Nanobody mutations against a PP2C family phosphatase

An aspartate on a strand marks the binding site on this target, a PP2C family serine/threonine-protein phosphatase from Bacillaceae. The binder is a 118-residue nanobody. All structures and binding effects here are computed, and none is measured.

Target sequence: MIEEHSVDQRIDLSTFQRSKIEGQCNGDSFFTKETDDYFVCLVADGLGSGQLAHDASTKAVKVVEEHHDDDVEMLVQRCNQALSNTRGAVLTLFKVHFKSNVLEYCGVGNIRLIIGLPSGKLIHAIPKTGFLSGKPTKLQVRQVDYPEGSMFVAYSDGVELSSPDKRNVMRARSPKIAASLLKQKALATKDDMTCVIGKLT

Starting nanobody: EVQLVESGGGVVQPGGSLRLSCAASGFTFSDYSMAWYRQAAGIERELIASIMIRGYAYYVDSVKGRFTISRDNSENTMYLQMNSLRAEDTGLYYCARLDDFGDDNAYWGQGTLVTVSS

Co-folded model of the target and the binder:
């Protein structure tokens, strides 16, 4: 299990990953970056398992790493093109724009994104069904208001959270505490796991 | 009760302009993001523009640069200025209030018809 925590940025960030089979490649990959103007996050899961799934998700990560200043729709289209000649991948990509307090997202497949507002309300950013493999596809980018104190949790489908679990995770005082709660649930899963948790400070 | 009433639709030639209005009542307008959707015959309703609580606007590529979404919180009204209209813009235009669960839980108006033809 690989974990990272950050508290010196606009996004207080905690991440963790776990492979489906101990010692083997995780088919999930993620990328995060914070600039002065925005935070960007990609979570991708390659279709299948093992090295082929990992290679596919890594291609998406490389696209976002190289082109993160592009808008969300362009980034996902570039990921789609890079996934040609692979079995494909599912992904969720989002940006938090600091000046506007807006989270902008696009997802294809089953990578979950949950947004918790300071009021306690939860927004479930449901991705479009399907997967990306280089074929032309119509994408829809969505925007939600994301004021200071808002949290996000992006996770691959290896985590199953009940409604009370989602509420407890999203009410945690920090992403680090939320990550600890999610890790306890993740130990019961049999799939590759990637979780990225952040809070706008 | 939540009410959204669209107006301003009509028949216009290609290259023309129209301004749509959405009058809102039954809720605190300034607390909600708002959007315009378009439905062409036989096609699913599609998001074309949205405006956030703080007034930031977002557009799909097909209308970017031609359409301008705006809101007047003092009049509980959202607008869509449509310039350089094309035949492909023909359709029924819906005003939507976006709920906390994104656009899947939007309240809808009845729509106003825009026809772009010679």
């Amino acid at each position: 299990m690989i974990e990272e925590h950050s508290v010196d940025q606009r996004i207080d960030l905690s991440t963790f990953q776990r492979s489906k089979i101990e010692g083997q490649c995780n088919g999930d990959s993620f990328f995060t970056k914070e600039t002065d103007d925005y935070f960007v996050c990609l979570v991708a899961d390659g279709l299948g398992s093992g090295q082929l799934a990992h290679d596919a998700s890594t291609k998406a990560v490389k696209v976002v790493e190289e082109h993160h200043d592009d808008d969300v729709e362009m980034l996902v289209q570039r990921c789609n093109q890079a996934l040609s000649n692979t079995r494909g991948a599912v992904l969720t990509l989002f940006k938090v724009h600091f000046k506007s307090n807006v989270l902008e997202y696009c997802g294809v497949g089953n990578i979950r994104l949950i947004i918790g507002l300071p009021s306690g309300k939860l927004i479930h950013a449901i991705p479009k069904t399907g997967f990306l493999s280089g074929k032309p596809t119509k994408l829809q980018v969505r925007q939600v208001d994301y004021p200071e104190g808002s949290m996000f949790v992006a996770y691959s489908d290896g985590v199953e959270l009940s409604s009370p679990d989602k509420r407890n995770v999203m009410r945690a005082r920090s992403p680090k505490i939320a990550a600890s709660l999610l890790k306890q649930k993740a130990l019961a899963t049999k799939d590759d796991m990637t979780c990225v948790i952040g809070k706008l400070t | 009760e939540v009410q959204l009433v669209e107006s301003g639709g009509g028949v216009v030639q290609p290259g023309g302009s129209l301004r749509l209005s959405c009058a809102a009542s039954g809720f605190t307008f300034s607390d909600y993001s708002m959007a315009w959707y378009r439905q062409a015959a036989g096609i699913e309703r599609e998001l074309i523009a949205s405006i956030m609580i703080r007034g930031y606007a977002y557009y799909v590529d097909s209308v970017k640069g031609r359409f301008t979404i705006s809101r007047d919180n003092s009049e509980n009204t959202m607008y869509l200025q449509m310039n350089s209209l094309r035949a492909e813009d023909t359709g029924l235009y819906y005003c939507a209030r976006l709920d906390d669960f994104g656009d899947d839980n939007a309240y809808w108006g009845q729509g106003t018809l825009v026809t772009v033809s010679s």

Numbering runs sequentially along each chain, with no antibody scheme. The aspartate, target D145, initially hydrogen-bonds with binder S33 in CDR1 and the backbone of binder I53 in CDR2. Each design is built on and compared with the current lead, beginning with the starting nanobody.

Design 1. Problem: In which direction do F101I and G102K push predicted binding? Solution: Upward, and this becomes the current lead. In CDR3, F101 rests against target I123, whereas I101 only grazes L122, I123 and H124. K102 brushes target H124, where glycine has no lasting contact. Shedding the bulky ring may help, but these light contacts explain little.

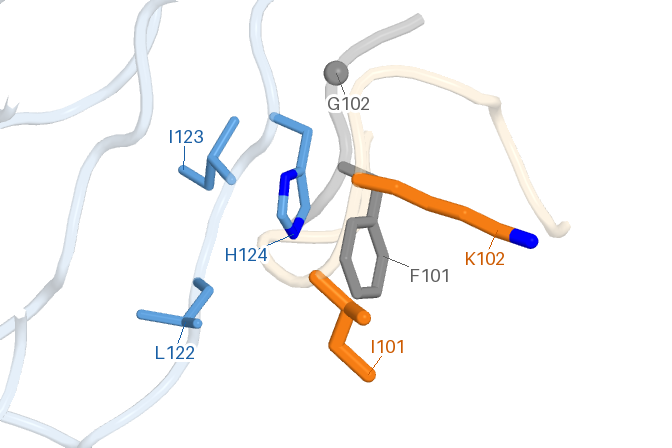
F101I and G102K near target L122, I123 and H124, with old side chains gray, new ones orange and target residues blue. Dashes in these pictures mark polar contacts in a single prediction; a bond that most other predictions lack is treated as absent in the text.

Design 2. Problem: Should D100N be considered a predicted gain-of-binding variant? Solution: No, it loses heavily. D100 in CDR3 forms a salt bridge with target K121, and the variant has no reliable bound structure. Asparagine keeps the size but drops the charge, suggesting that this version of the loop depends on the bridge.

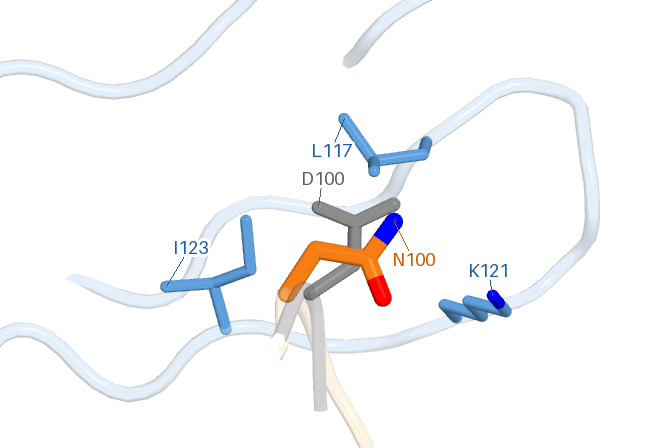
D100N overlaid on the lead's pose, near target L117, K121 and I123.

Design 3. Problem: Up, down or flat: how do R54K, Y56F and D103G affect modelled binding? Solution: Far down. In CDR2, R54 hydrogen-bonds to the backbone of target K99, and Y56 lies against S100. In CDR3, D103 hydrogen-bonds to target Y105. Each mutation alters or removes a polar group, but the variant cannot be placed confidently, and none can be singled out.

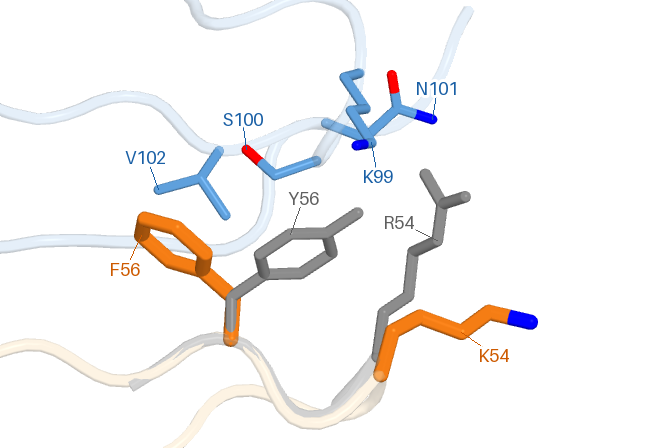
Y56F and R54K overlaid on the lead's pose, near target K99 and S100.

Design 4. Problem: What happens to predicted binding when the nanobody carries Y56A and D103P? Solution: It deteriorates sharply, leaving no convincing complex. Alanine removes the ring beside target S100, while proline gives up the hydrogen bond to target Y105 and constrains the backbone. Either could be responsible.

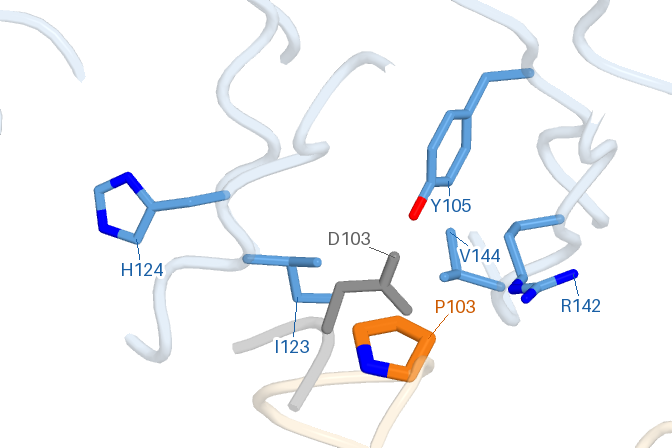
D103P near target Y105, I123 and R142.

Design 5. Problem: Which way do Y56H, Y58N and D103I move computed binding? Solution: Steeply downward. The lead's Y58, in CDR2, covers target V102 and Q143. Smaller replacements for both tyrosines probably offer less packing surface, and isoleucine's side chain cannot hydrogen-bond to target Y105. The new contacts remain uncertain.

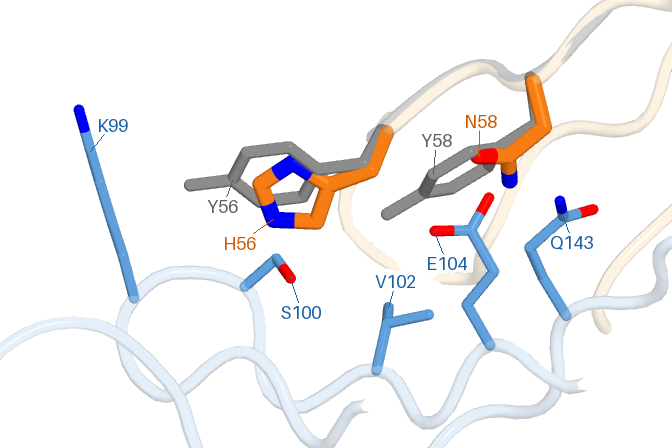
Y58N and Y56H overlaid on the lead's pose, near target S100, V102 and Q143.

Design 6. Problem: Do I53K and Y58H make a predicted gain-of-binding variant? Solution: No, the loss is large, and no dependable pose emerges. Binder I53 lies against target D145, so lysine might seem a natural partner. Any attraction apparently fails to offset replacing both the isoleucine and the tyrosine over target V102 and Q143.

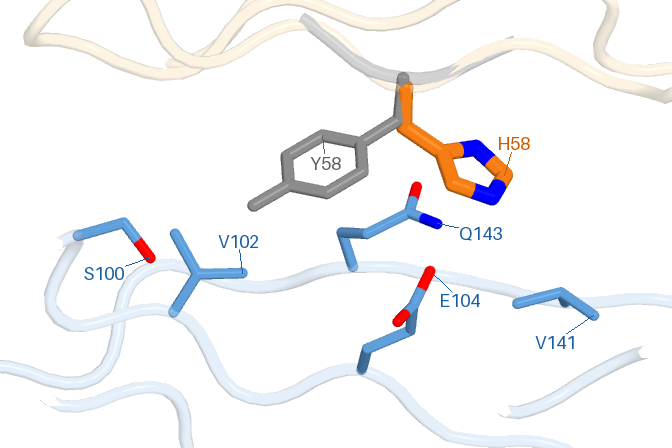
Y58H overlaid on the lead's pose, near target V102 and Q143.

Design 7. Problem: Is expected binding up, down or flat with Y58M and I101F? Solution: Far down, with the bound arrangement unresolved. Flexible methionine replaces the flat ring over target V102 and Q143, and phenylalanine restores bulk near target I123. Both changes may contribute.

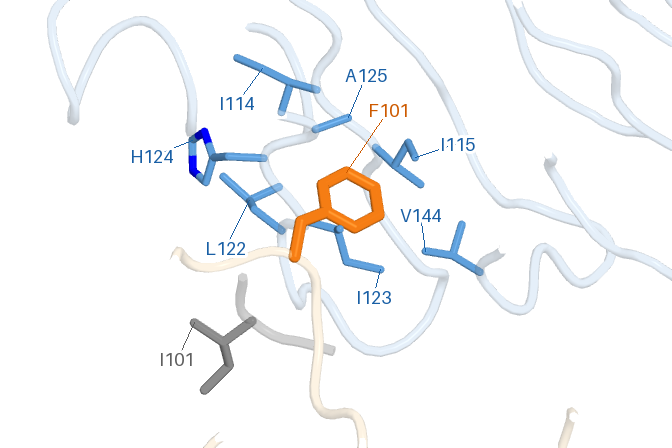
I101F overlaid on the lead's pose, near target L122, I123 and H124.

Design 8. Problem: What happens to modelled binding with Y58R alone? Solution: It deteriorates greatly, and the nanobody finds no reliable placement. A flexible, charged side chain seems a poor substitute for an aromatic face against target V102 and Q143.

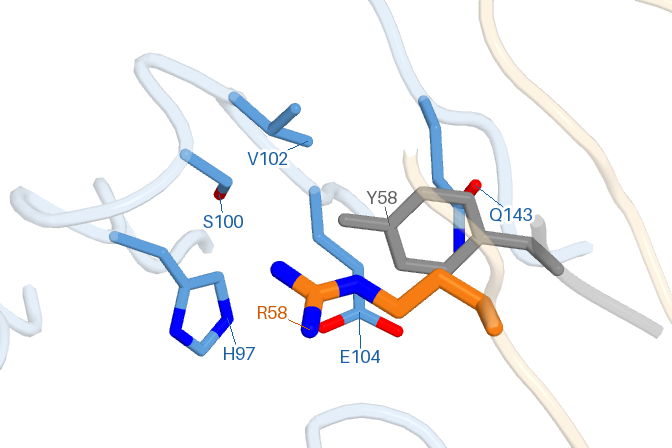
Y58R near target V102, E104 and Q143.

Design 9. Problem: In which direction does Y56Q push predicted binding? Solution: Sharply downward. Glutamine can still form hydrogen bonds, but lacks the ring that leans on target S100. The variant's pose is uncertain, and that modest contact hardly explains so large a loss.

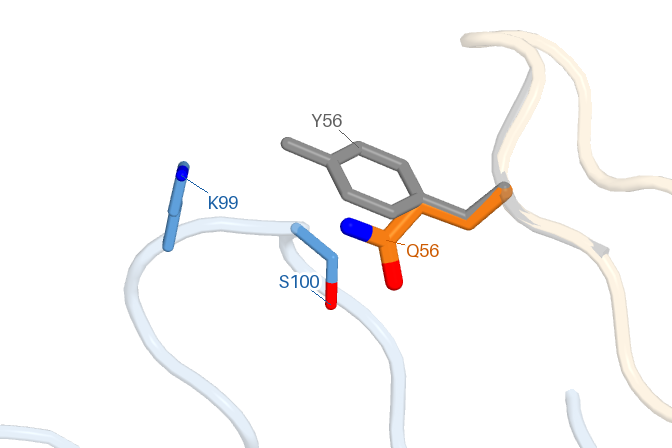
Y56Q overlaid on the lead's pose, near target K99 and S100.

Design 10. Problem: Should S33G, D100N and K102V together count as a predicted gain? Solution: Yes, and this becomes the current lead. G33 gives up serine's hydrogen bond to target D145. N100 trades the salt bridge with target K121 for packing against I123. V102 settles against target R142, a positive neighbor that lysine might repel. Elsewhere, binder R54 reaches target N101, Y56 gains packing and a hydrogen bond with target H97, and Y58 leaves target V102. Since D100N alone does badly, its effect evidently depends on its companions.

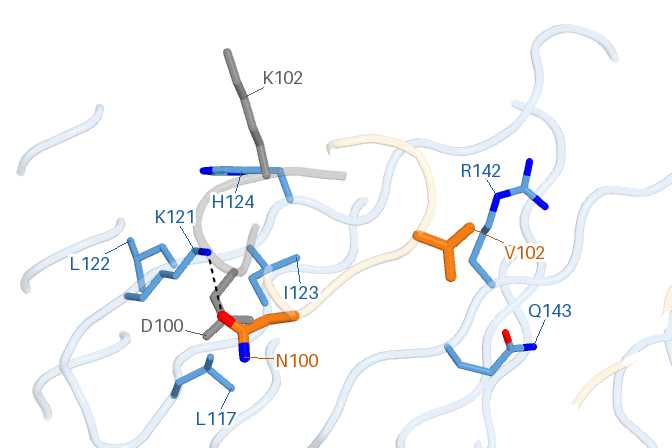
D100N and K102V near target K121, I123 and R142.

Design 11. Problem: Up, down or flat: how do Y58W and D99R affect computed binding? Solution: Far down, with no trustworthy pose. The lead's Y58 hydrogen-bonds to target E73 and rests on V141 and Q143, where tryptophan may be too large. The backbone of D99, in CDR3, hydrogen-bonds with target K121, so arginine could bring like charges together.

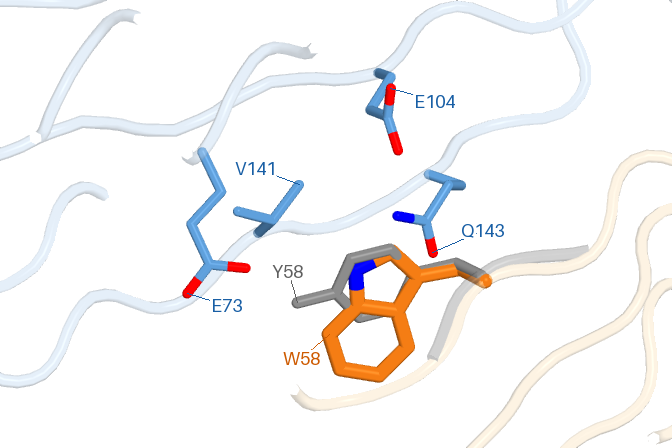
Y58W overlaid on the lead's pose, near target E73, V141 and Q143.

Design 12. Problem: What happens to predicted binding when the nanobody carries I101T? Solution: It improves greatly, making this the current lead. Isoleucine only skims target H124, whereas threonine hydrogen-bonds to the backbone of target Q143. A small polar residue appears to suit that strand. Binder K64 and D104 also gain salt bridges with target E73 and K121, respectively. The gain comes despite binder E46 losing its bridge to target K138, and binder S50 and Y58 losing hydrogen bonds to target Q143 and E73.

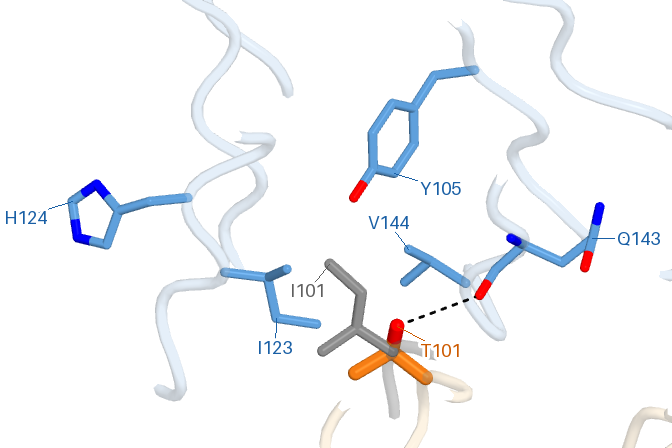
I101T near target H124, Q143 and V144.

Design 13. Problem: Which way do Y56L, D99E and T101N move modelled binding? Solution: Steeply downward, leaving the complex undefined. The lead's Y56 hydrogen-bonds to target H97 and E104, which leucine's side chain cannot do. The longer E99 and N101 may also misalign the salt bridge to target K121 and the hydrogen bond to Q143.

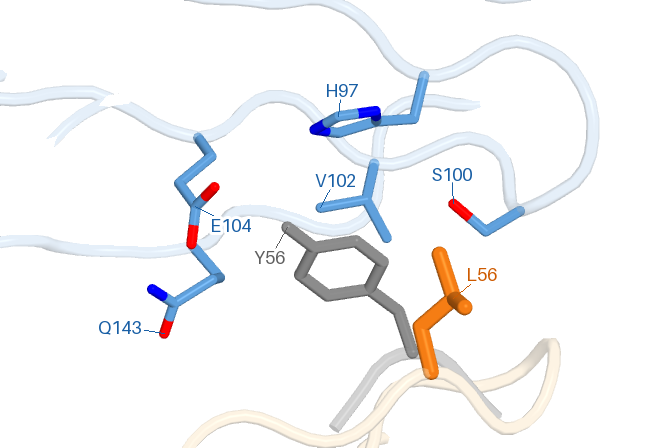
Y56L overlaid on the lead's pose, near target H97, V102 and E104.

Design 14. Problem: Is T101F a predicted gain-of-binding variant? Solution: No, it loses substantially. Phenylalanine forfeits the hydrogen bond to the backbone of target Q143 and scarcely reaches I123. Binder S50 regains its bond to Q143, but Y56 loses its packing there. Binder N100 loses its backbone pairing with target D145, and K64 its bridge to target E73. The ring probably keeps CDR3 from seating along the strand.

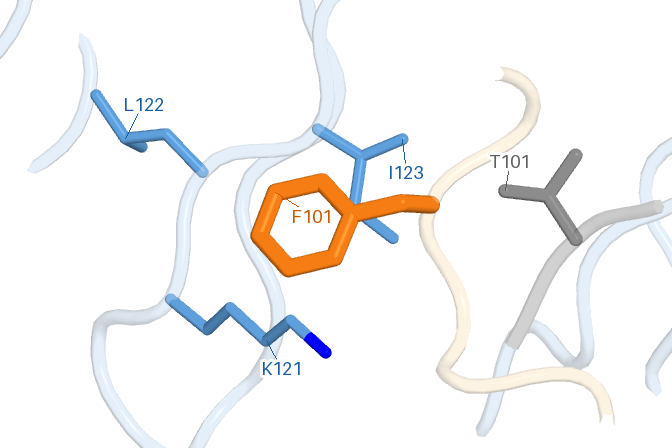
T101F near target K121, L122 and I123, with the old binder overlaid on the new pose.

Design 15. Problem: Is expected binding up, down or flat with R54K, Y58F and D103H? Solution: Far down. K54 still touches target S100 but loses the hydrogen bond to K99. H103 offers target R142 a hydrogen bond in place of a salt bridge. The pose shifts, with F58 lying over target V102, E104 and Q143, and binder Y56 leaving target H97 and V102. New contacts from binder L47, S50 and N100 apparently do not compensate.

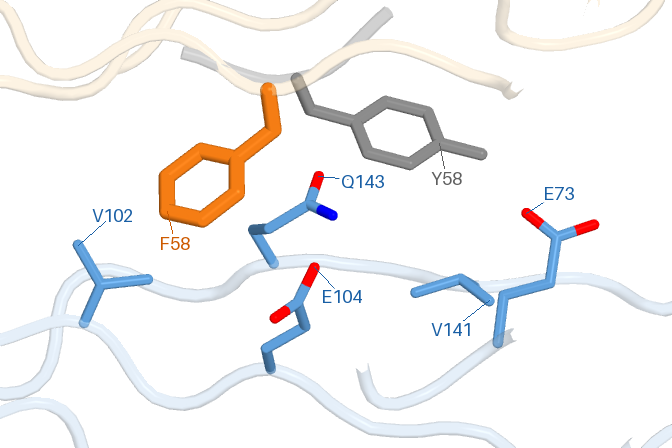
Y58F near target V102, E104, V141 and Q143.

The best overall is design 12, which carries S33G, D100N, F101T and G102V relative to the start. It is predicted to bind far better than the start, with a confidently modelled interface.

Final nanobody: EVQLVESGGGVVQPGGSLRLSCAASGFTFSDYGMAWYRQAAGIERELIASIMIRGYAYYVDSVKGRFTISRDNSENTMYLQMNSLRAEDTGLYYCARLDNTVDDNAYWGQGTLVTVSS

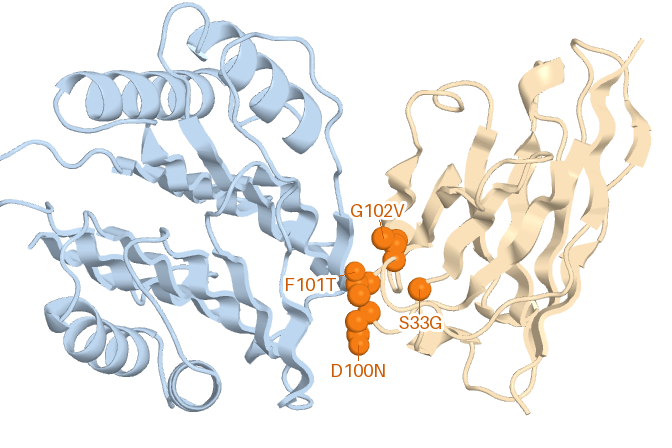
The final complex, with the target pale blue, the binder pale orange and side chains that differ from the start as orange spheres.

The predictions favor a binder that grips the target strand from R142 to D145 with both CDR2 and CDR3. The clearest preference is for small, polar threonine at binder position 101, bonded to the target backbone. Around it, N100 pairs with the backbone of target D145, V102 rests against target R142, and aspartates at 99, 103 and 104 meet target K121 and R142. Support for these neighbors comes from contacts and combined mutations.

In CDR2, the favored design keeps hydrophobic M52 and I53 against the strand, R54 reaching the backbone of target K99, and tyrosines at 56 and 58. Both rings supply packing, and Y56 also hydrogen-bonds to target H97 and E104. The predictions argue against phenylalanine at 101, against removing a salt-bridging charge without compensation, and against replacing either tyrosine, since every design that does so fares far worse.